Minibinder variants against a Burkholderiales pyridoxamine 5'-phosphate oxidase putative domain-containing protein

The target is the pyridoxamine 5'-phosphate oxidase putative domain-containing protein from Burkholderiales, and the binder is a 64-residue minibinder.

Target sequence: MNIPTPASLLSPELIAMMDKGVSVNVSSCSLELRPSIMRAVGSAITAGCQTVTVYVSRPQSRQLIQDIATTGRIAVVFSEPATHRTVQIKASGARIRCAEPSDEAALARYLASMEQEVERVGYGPAFTRAMLAHRLEDVVAISFEPSQAFDQTPGPRAGTALNPRPSSAA

Starting binder sequence: MSEFLYDSLDNQARSLLELFSKEERRELLRDVFGLSEEEVDEVLNEEDFVKKVEKIFYDFFFGR

This is the structural model for those sequences.
Amino acid sequence: MNIPTPASLLSPELIAMMDKGVSVNVSSCSLELRPSIMRAVGSAITAGCQTVTVYVSRPQSRQLIQDIATTGRIAVVFSEPATHRTVQIKASGARIRCAEPSDEAALARYLASMEQEVERVGYGPAFTRAMLAHRLEDVVAISFEPSQAFDQTPGPRAGTALNPRPSSAA
Amino acid sequence: MSEFLYDSLDNQARSLLELFSKEERRELLRDVFGLSEEEVDEVLNEEDFVKKVEKIFYDFFFGR
């Protein structure tokens, strides 16, 4: 008997890395397979580690947002700045909404974590604030349940699928 | 480095054009990004600003 849970794709160590707030790139593709990408200004893991939410600023993400709305496809790369530890998460059925005032806490928590991560690489908090600058009114939240995960940490294991052989991955 | 990752950096750098005035961009380059006055003076237009910021973010993410 199988208990389907997206959290089983990710080890506790990867969930912890993703949950604290690290560098995030969000990508998708059009029906014609043209890729689109934007760096997120926030991320959060909620609902018992089953749902991932990423936040992007709309003005430079219009193609990305349209591609996600059209295809439902999403790929998200989480990368720890100091170590380059990297995981790629993929899903379909991603959902988009405008950010609301209730999202400010998640965005603030993410910024605080990134300031710490970036400081460990030798850059001050003003650098991080510039890198993640946005207006809340421009932000959309994109939520999904991971269906695939890949280790993308530079090295011999880059590209390796995570978790025991997903029987439904085909 | 893939062309796709440069698109992400370009989009990120261009967001700063929309968020900051010409005066604020000069302050960012000098005070936040640590460029010398000579390097700041080399930025004559918005595309120069984008290229400088792209390089700064590239060096942060990939140059270590």

All structures and binding outcomes here are computed by a model, and none has been measured in an assay.

The first variant is F60L, in helix 4 of the binder. Predicted binding is far weaker than for the parent sequence, meaning the best design so far, which here is the starting one. The binder's F60 packs against V118, V121, Y123, F127 and M131 of the target. L60 keeps all of these except M131. Leucine is smaller and has no aromatic ring, so it probably fills this greasy site less well. The parent sequence stays as it is.

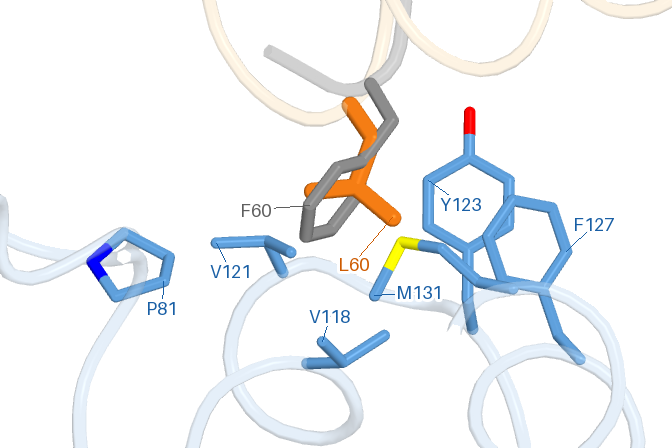
F60L, with the old side chain in gray, the new one in orange and target residues including V118, Y123, F127 and M131 in blue. Here and below, any dashes link polar atoms that lie close in one sampled model; a bond that most other predictions lack is treated as absent in the text.

The next variant is F4M/Q12N, with both replacements in helix 1 of the binder. It ranks far lower than the parent sequence and is set aside. In the parent, F4 packs on the target's S27, P35, S36 and I37, while Q12 hydrogen-bonds to R39 and to the backbone of M131. The model finds no reliable placement for the variant. Asparagine is shorter than glutamine and may not reach both partners, but the pair doesn't show which replacement does the harm.

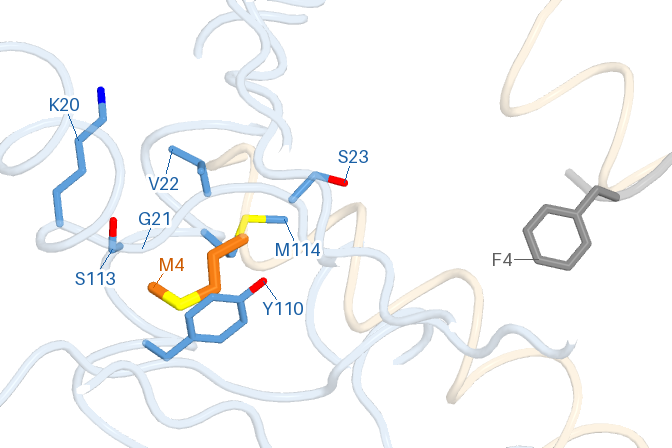
F4M, with the variant laid onto the earlier design's pose, near target residues K20, V22, S23, Y110 and M114.

L19M/F33Q changes one residue in helix 1 and one in helix 2 of the binder. The calculation strongly disfavors it, and neither replacement is kept. L19 lies against A133, H134 and R135 of the target, and F33 against F127 and A130. No trustworthy pose comes back for the variant. Polar glutamine is a poor match for the nonpolar surface under F33, which may contribute, though L19M can't be ruled out.

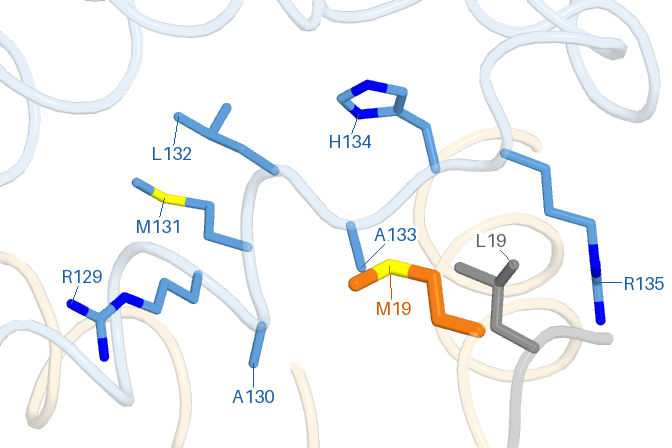
L19M, with the variant laid onto the earlier design's pose, near target residues A130, A133, H134 and R135.

Q12E/F20Y replaces a helix 1 residue and a residue in the loop that follows. Predicted affinity falls by a large margin, so the parent sequence is retained. Q12 makes the hydrogen bonds to the target's R39 and M131 backbone, and F20 packs on A133. The variant's position on the target is unresolved. Glutamate could in principle still pair with positively charged R39, so the contacts don't explain the result.

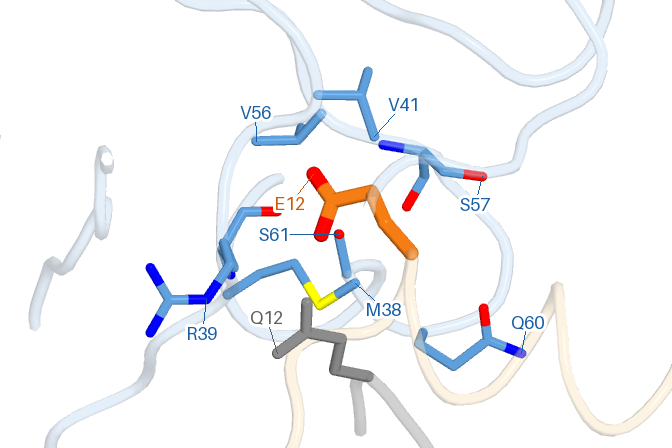
Q12E, with the variant laid onto the earlier design's pose, near target residues M38, R39, V56 and Q60.

In N11Q/F60R, the first replacement is in helix 1 and the second in helix 4. The variant is predicted to bind far more weakly than the parent sequence and is dropped. N11 hydrogen-bonds to the backbone of the target's I37 and packs on M38 and Q60. F60 sits in the greasy patch around F127. With no dependable pose, the new contacts are unknown. A charged arginine among nonpolar residues is a likely problem, but N11Q may matter too.

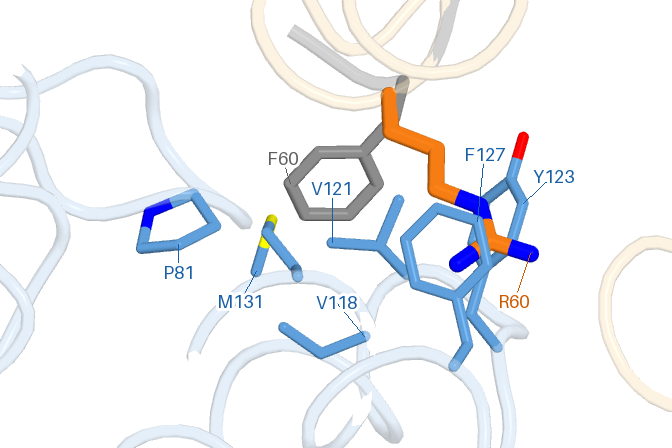
F60R, with the variant laid onto the earlier design's pose, near target residues V118, V121, Y123, F127 and M131.

D7H/L16V makes two replacements in helix 1 of the binder. It ranks far below the parent sequence, which carries on unchanged. Both original residues have only slight contact with the target: D7 with I37, and L16 with A130 and A133. The model can't place the variant with any certainty. Such light contacts don't account for so large a drop, and the two replacements can't be separated.

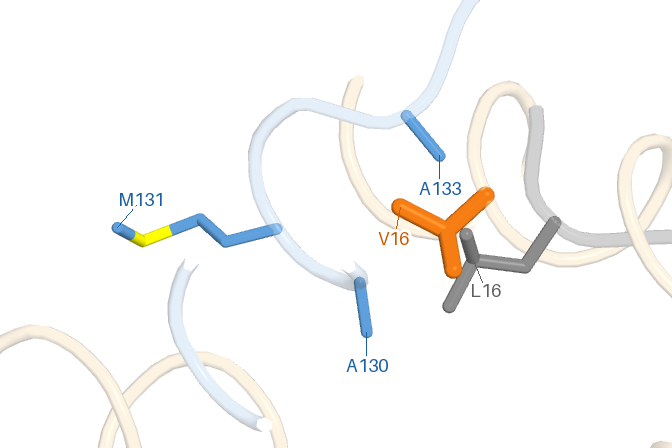
L16V, with the variant laid onto the earlier design's pose, near target residues A130, M131 and A133.

S8L is a single replacement in helix 1. The calculation favors it over the parent sequence, and L8 is carried forward. S8 hydrogen-bonds to the target's N25 and packs on I37. L8 gives up that hydrogen bond but packs on N25, I37, M38 and R39. Elsewhere, Q12 loses its bond to the M131 backbone, F60 its contact with V121, and F61 its contact with R39. The larger nonpolar side chain probably gains more from I37 and M38 than these losses cost.

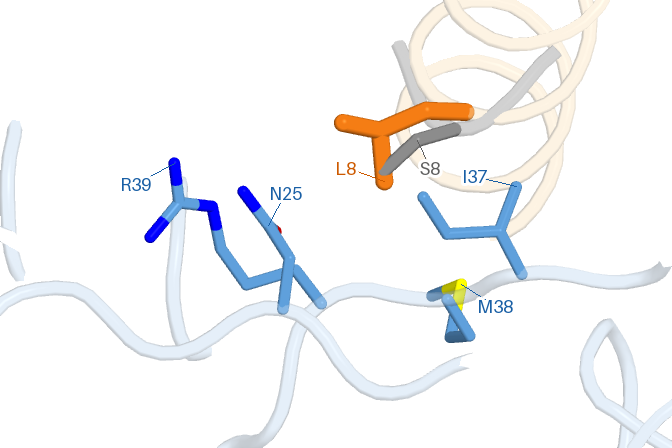
S8L, with target residues N25, I37, M38 and R39.

F57Y/F60M replaces two neighboring aromatic residues in helix 4. Predicted binding is about level with the parent sequence, so neither replacement is adopted. Y57 still packs on the target's F127 and M131, as F57 does. M60 keeps V118, Y123 and F127 but loses M131, while the binder's F61 picks up R39 and M131. Tyrosine is still aromatic and methionine is still long and nonpolar, which may be why the pair is tolerated.

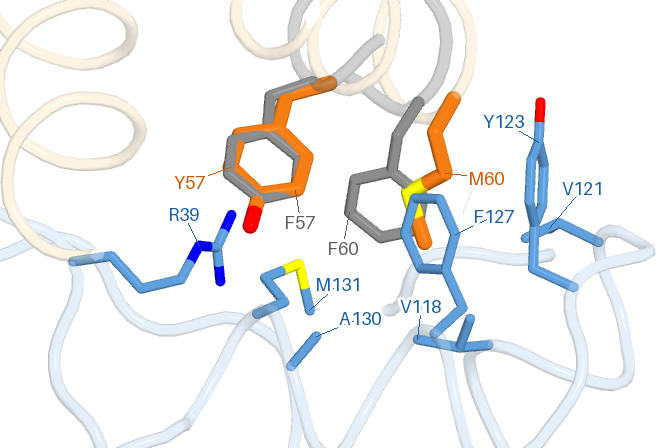
F60M and F57Y, with target residues including V118, Y123, F127, A130 and M131.

I56T/F60K also changes two positions in helix 4. The predicted loss is large, and the parent sequence remains in place. I56 packs on the target's F127, and F60 on V118, Y123, F127 and M131. The variant yields no pose worth reading in detail. Lysine brings a positive charge into a nonpolar patch and threonine is more polar than isoleucine, so either or both may be at fault.

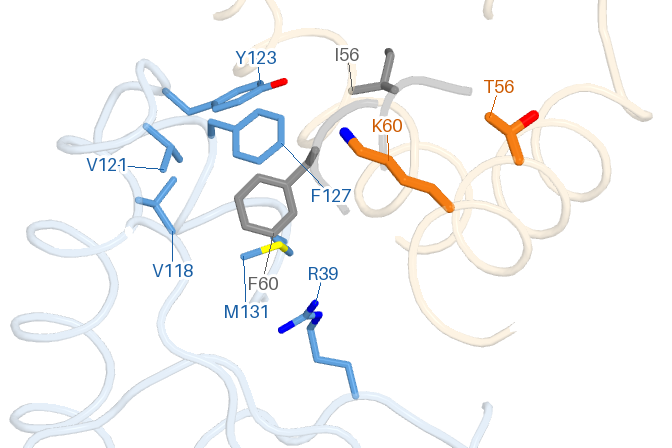
F60K and I56T, with the variant laid onto the earlier design's pose, near target residues V118, V121, Y123, F127 and M131.

F57W puts the largest aromatic side chain at a helix 4 position. On its own it ranks far lower than the parent sequence and goes no further. F57 packs on the target's F127 and M131, and the model gives no firm placement once tryptophan replaces it. Tryptophan is bulkier than phenylalanine or tyrosine, so crowding is a plausible reason.

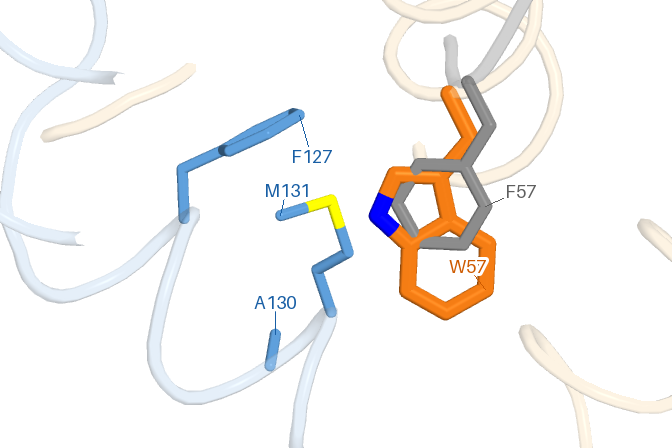
F57W, with target residues F127, A130 and M131.

F4Y/F60L joins a helix 1 replacement to one in helix 4. Predicted affinity drops sharply, and both are left out. In the current parent, F4 packs on the target's P35 and I37, and F60 on V118, Y123, F127 and M131. The variant's pose is too uncertain to interpret. F60L also did badly alone in the starting design, so the smaller leucine may account for much of this, but the effect of F4Y remains unknown.

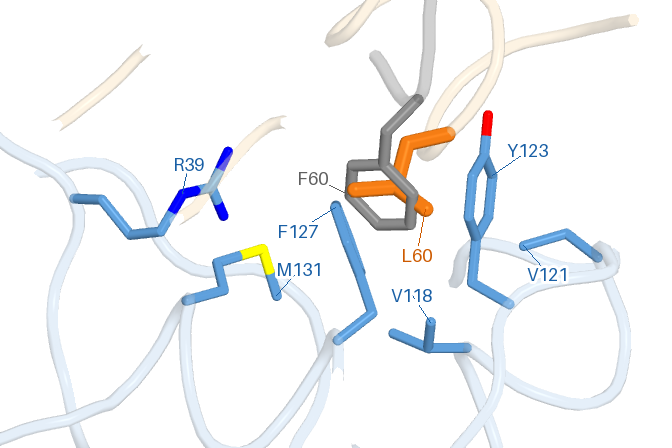
F60L, with target residues R39, V118, V121, Y123, F127 and M131.

F4M/L44K pairs a helix 1 replacement with one in a binder loop. The variant ranks higher than the parent sequence, and both changes are carried forward. M4 packs on the target's P35 and I37, just as F4 does, and residue 44 has no lasting target contact before or after. The side chain of E18 gains a hydrogen bond to Q60, while its backbone loses one to R135. These contacts don't clearly explain the gain, and neither replacement can be credited alone.

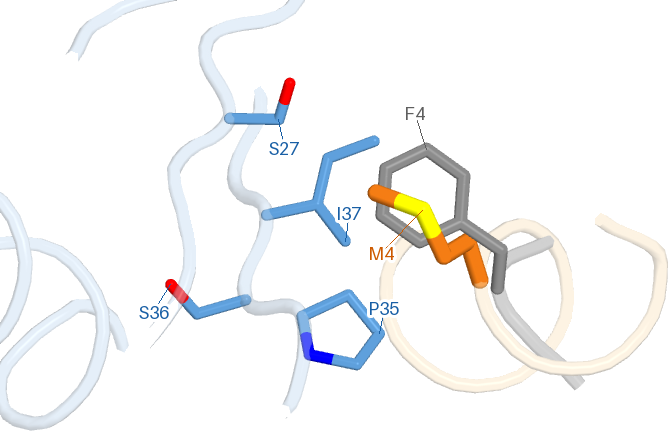
F4M, with target residues S27, P35, S36 and I37.

F61E exchanges an aromatic residue in helix 4 for an acidic one. Predicted binding is stronger, and E61 joins the parent sequence. F61 merely packs on the target's R39, whereas E61 forms a salt bridge with R39 and a hydrogen bond to S23. Q12 also gains packing on M38. A negative charge facing a positive one is the likely reason.

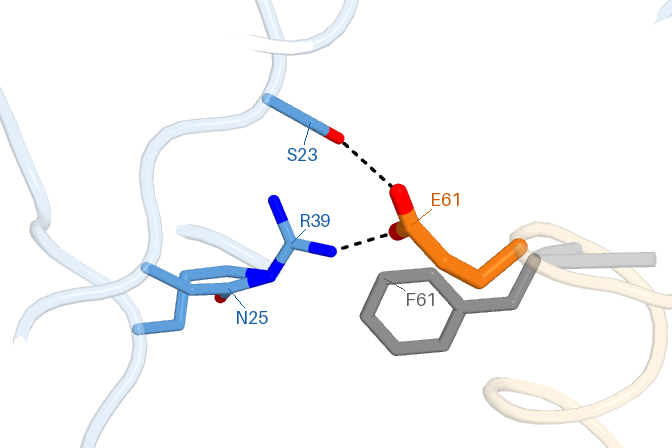
F61E, with target residues S23, N25 and R39.

N11E is a single helix 1 replacement. It is heavily disfavored by the calculation, so N11 stays. N11 hydrogen-bonds to the backbone of the target's I37 and packs on M38 and Q60, but E11 keeps only M38. L8 also loses N25 and R39. Glutamate is larger and charged, and it probably can't replace what the neutral asparagine does here.

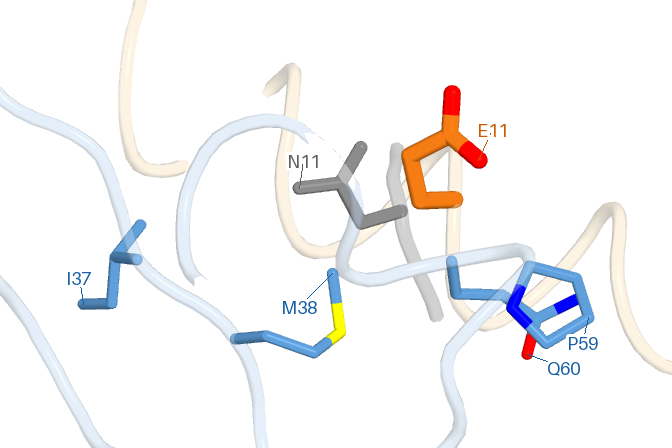
N11E, with target residues I37, M38, P59 and Q60.

R14E reverses a charge in helix 1. Predicted affinity is essentially unchanged, and the parent sequence keeps R14. Both side chains only graze the target's Q60, although N11 loses its packing on Q60 and Q12 its packing on M38. With so little contact at position 14, its charge seems to matter little.

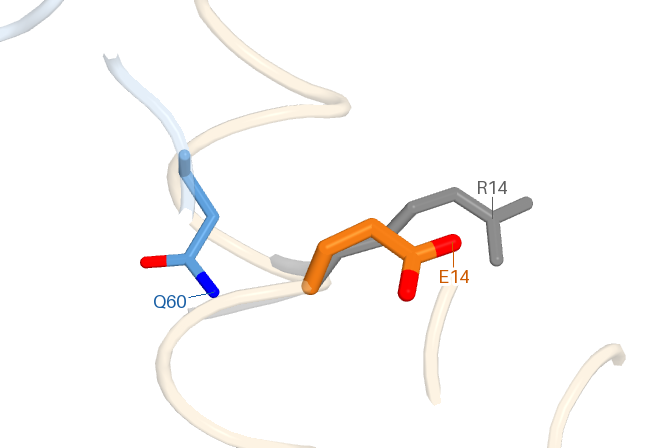
R14E, with target residue Q60.

F20M replaces the loop phenylalanine after helix 1. The variant ranks level with the parent sequence and isn't adopted. F20 packs on the target's A133, and M20 has no lasting contact. L16 gains A130 and V32 gains F127, while Q12 loses M38, L19 loses H134 and F33 loses A130. These shifts may roughly cancel.

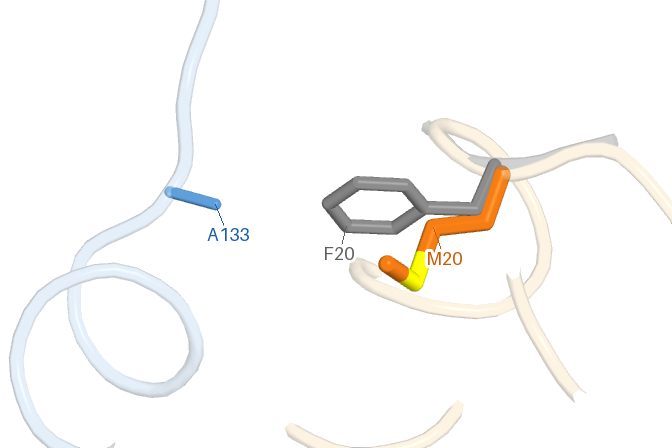
F20M, with target residue A133.

E18K/F33Q combines a charge reversal in helix 1 with a polar replacement in helix 2. Predicted binding is much weaker, and neither is kept. E18 lightly touches the target's P59, Q60 and R135, and K18 touches only R135. F33 packs on F127 and A130, but Q33 just brushes V121 and G122. L8 loses N25 and R39, and N11 loses its bond to the I37 backbone. Putting polar glutamine on a nonpolar patch probably hurts, though E18K may share the blame.

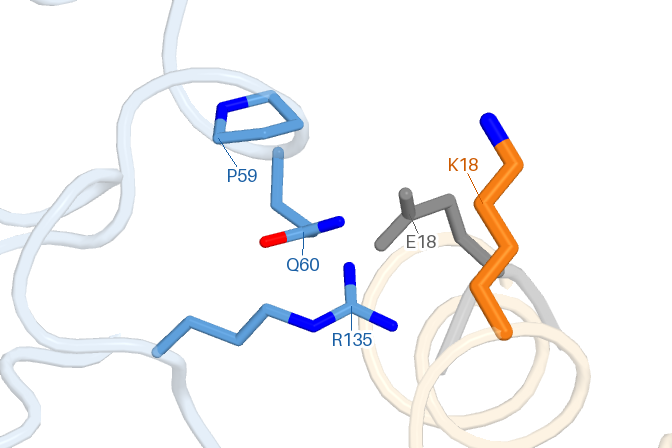
E18K, with target residues P59, Q60 and R135.

F33K tests a charged residue alone at the helix 2 position. It falls far below the parent sequence, so F33 stays. K33 leaves F127 and A130 of the target and packs on G122 instead. L8 again loses N25 and R39, and N11 its bond to the I37 backbone. A positive charge is a poor substitute for an aromatic ring on this nonpolar surface.

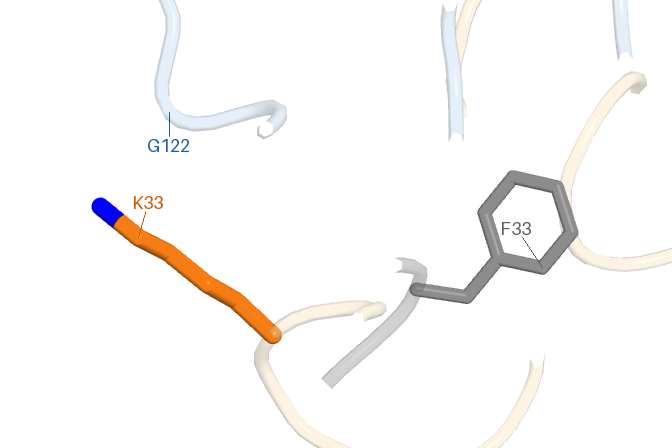
F33K, with the old binder laid onto the new pose, near target residue G122.

The best design overall carries F4M, S8L, L44K and F61E, and its predicted binding is far stronger than that of the starting sequence.

Final binder sequence: MSEMLYDLLDNQARSLLELFSKEERRELLRDVFGLSEEEVDEVKNEEDFVKKVEKIFYDFEFGR

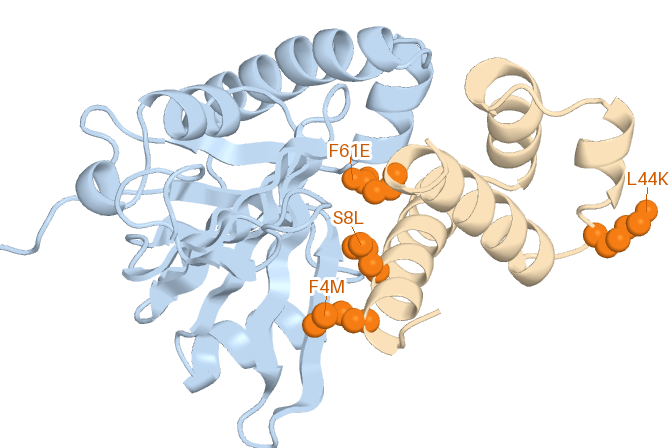
The whole final complex, with the target in pale blue, the binder in pale orange and the side chains that differ from the start as orange spheres.

For this target, the predictions favor a binder with a greasy, well-fitted core. Positions 33, 57 and 60 face the nonpolar patch around the target's F127, A130 and M131. Phenylalanine serves at all three. Lysine fails alone at 33, and every variant with a polar or charged residue at 33 or 60 does far worse, though most carry a second change. Size matters as well: leucine is too little at 60 and tryptophan apparently too much at 57, while tyrosine at 57 and methionine at 60 are tolerated together.

Along helix 1, the predictions favor leucine at 8, against I37 and M38, and a neutral asparagine at 11, bonded to the I37 backbone. Methionine at 4 keeps the contacts with P35 and I37, but its own contribution is unproven because it succeeds only beside L44K. Q12 bonds to R39, and both variants that change it fail, each with a second replacement present.

Charge pays where the target offers a partner: glutamate at 61 meets R39 and S23. Position 14 tolerates either charge, and position 20 accepts methionine. What the predictions advise against is charge in the F127 patch, or a poorly fitting side chain there.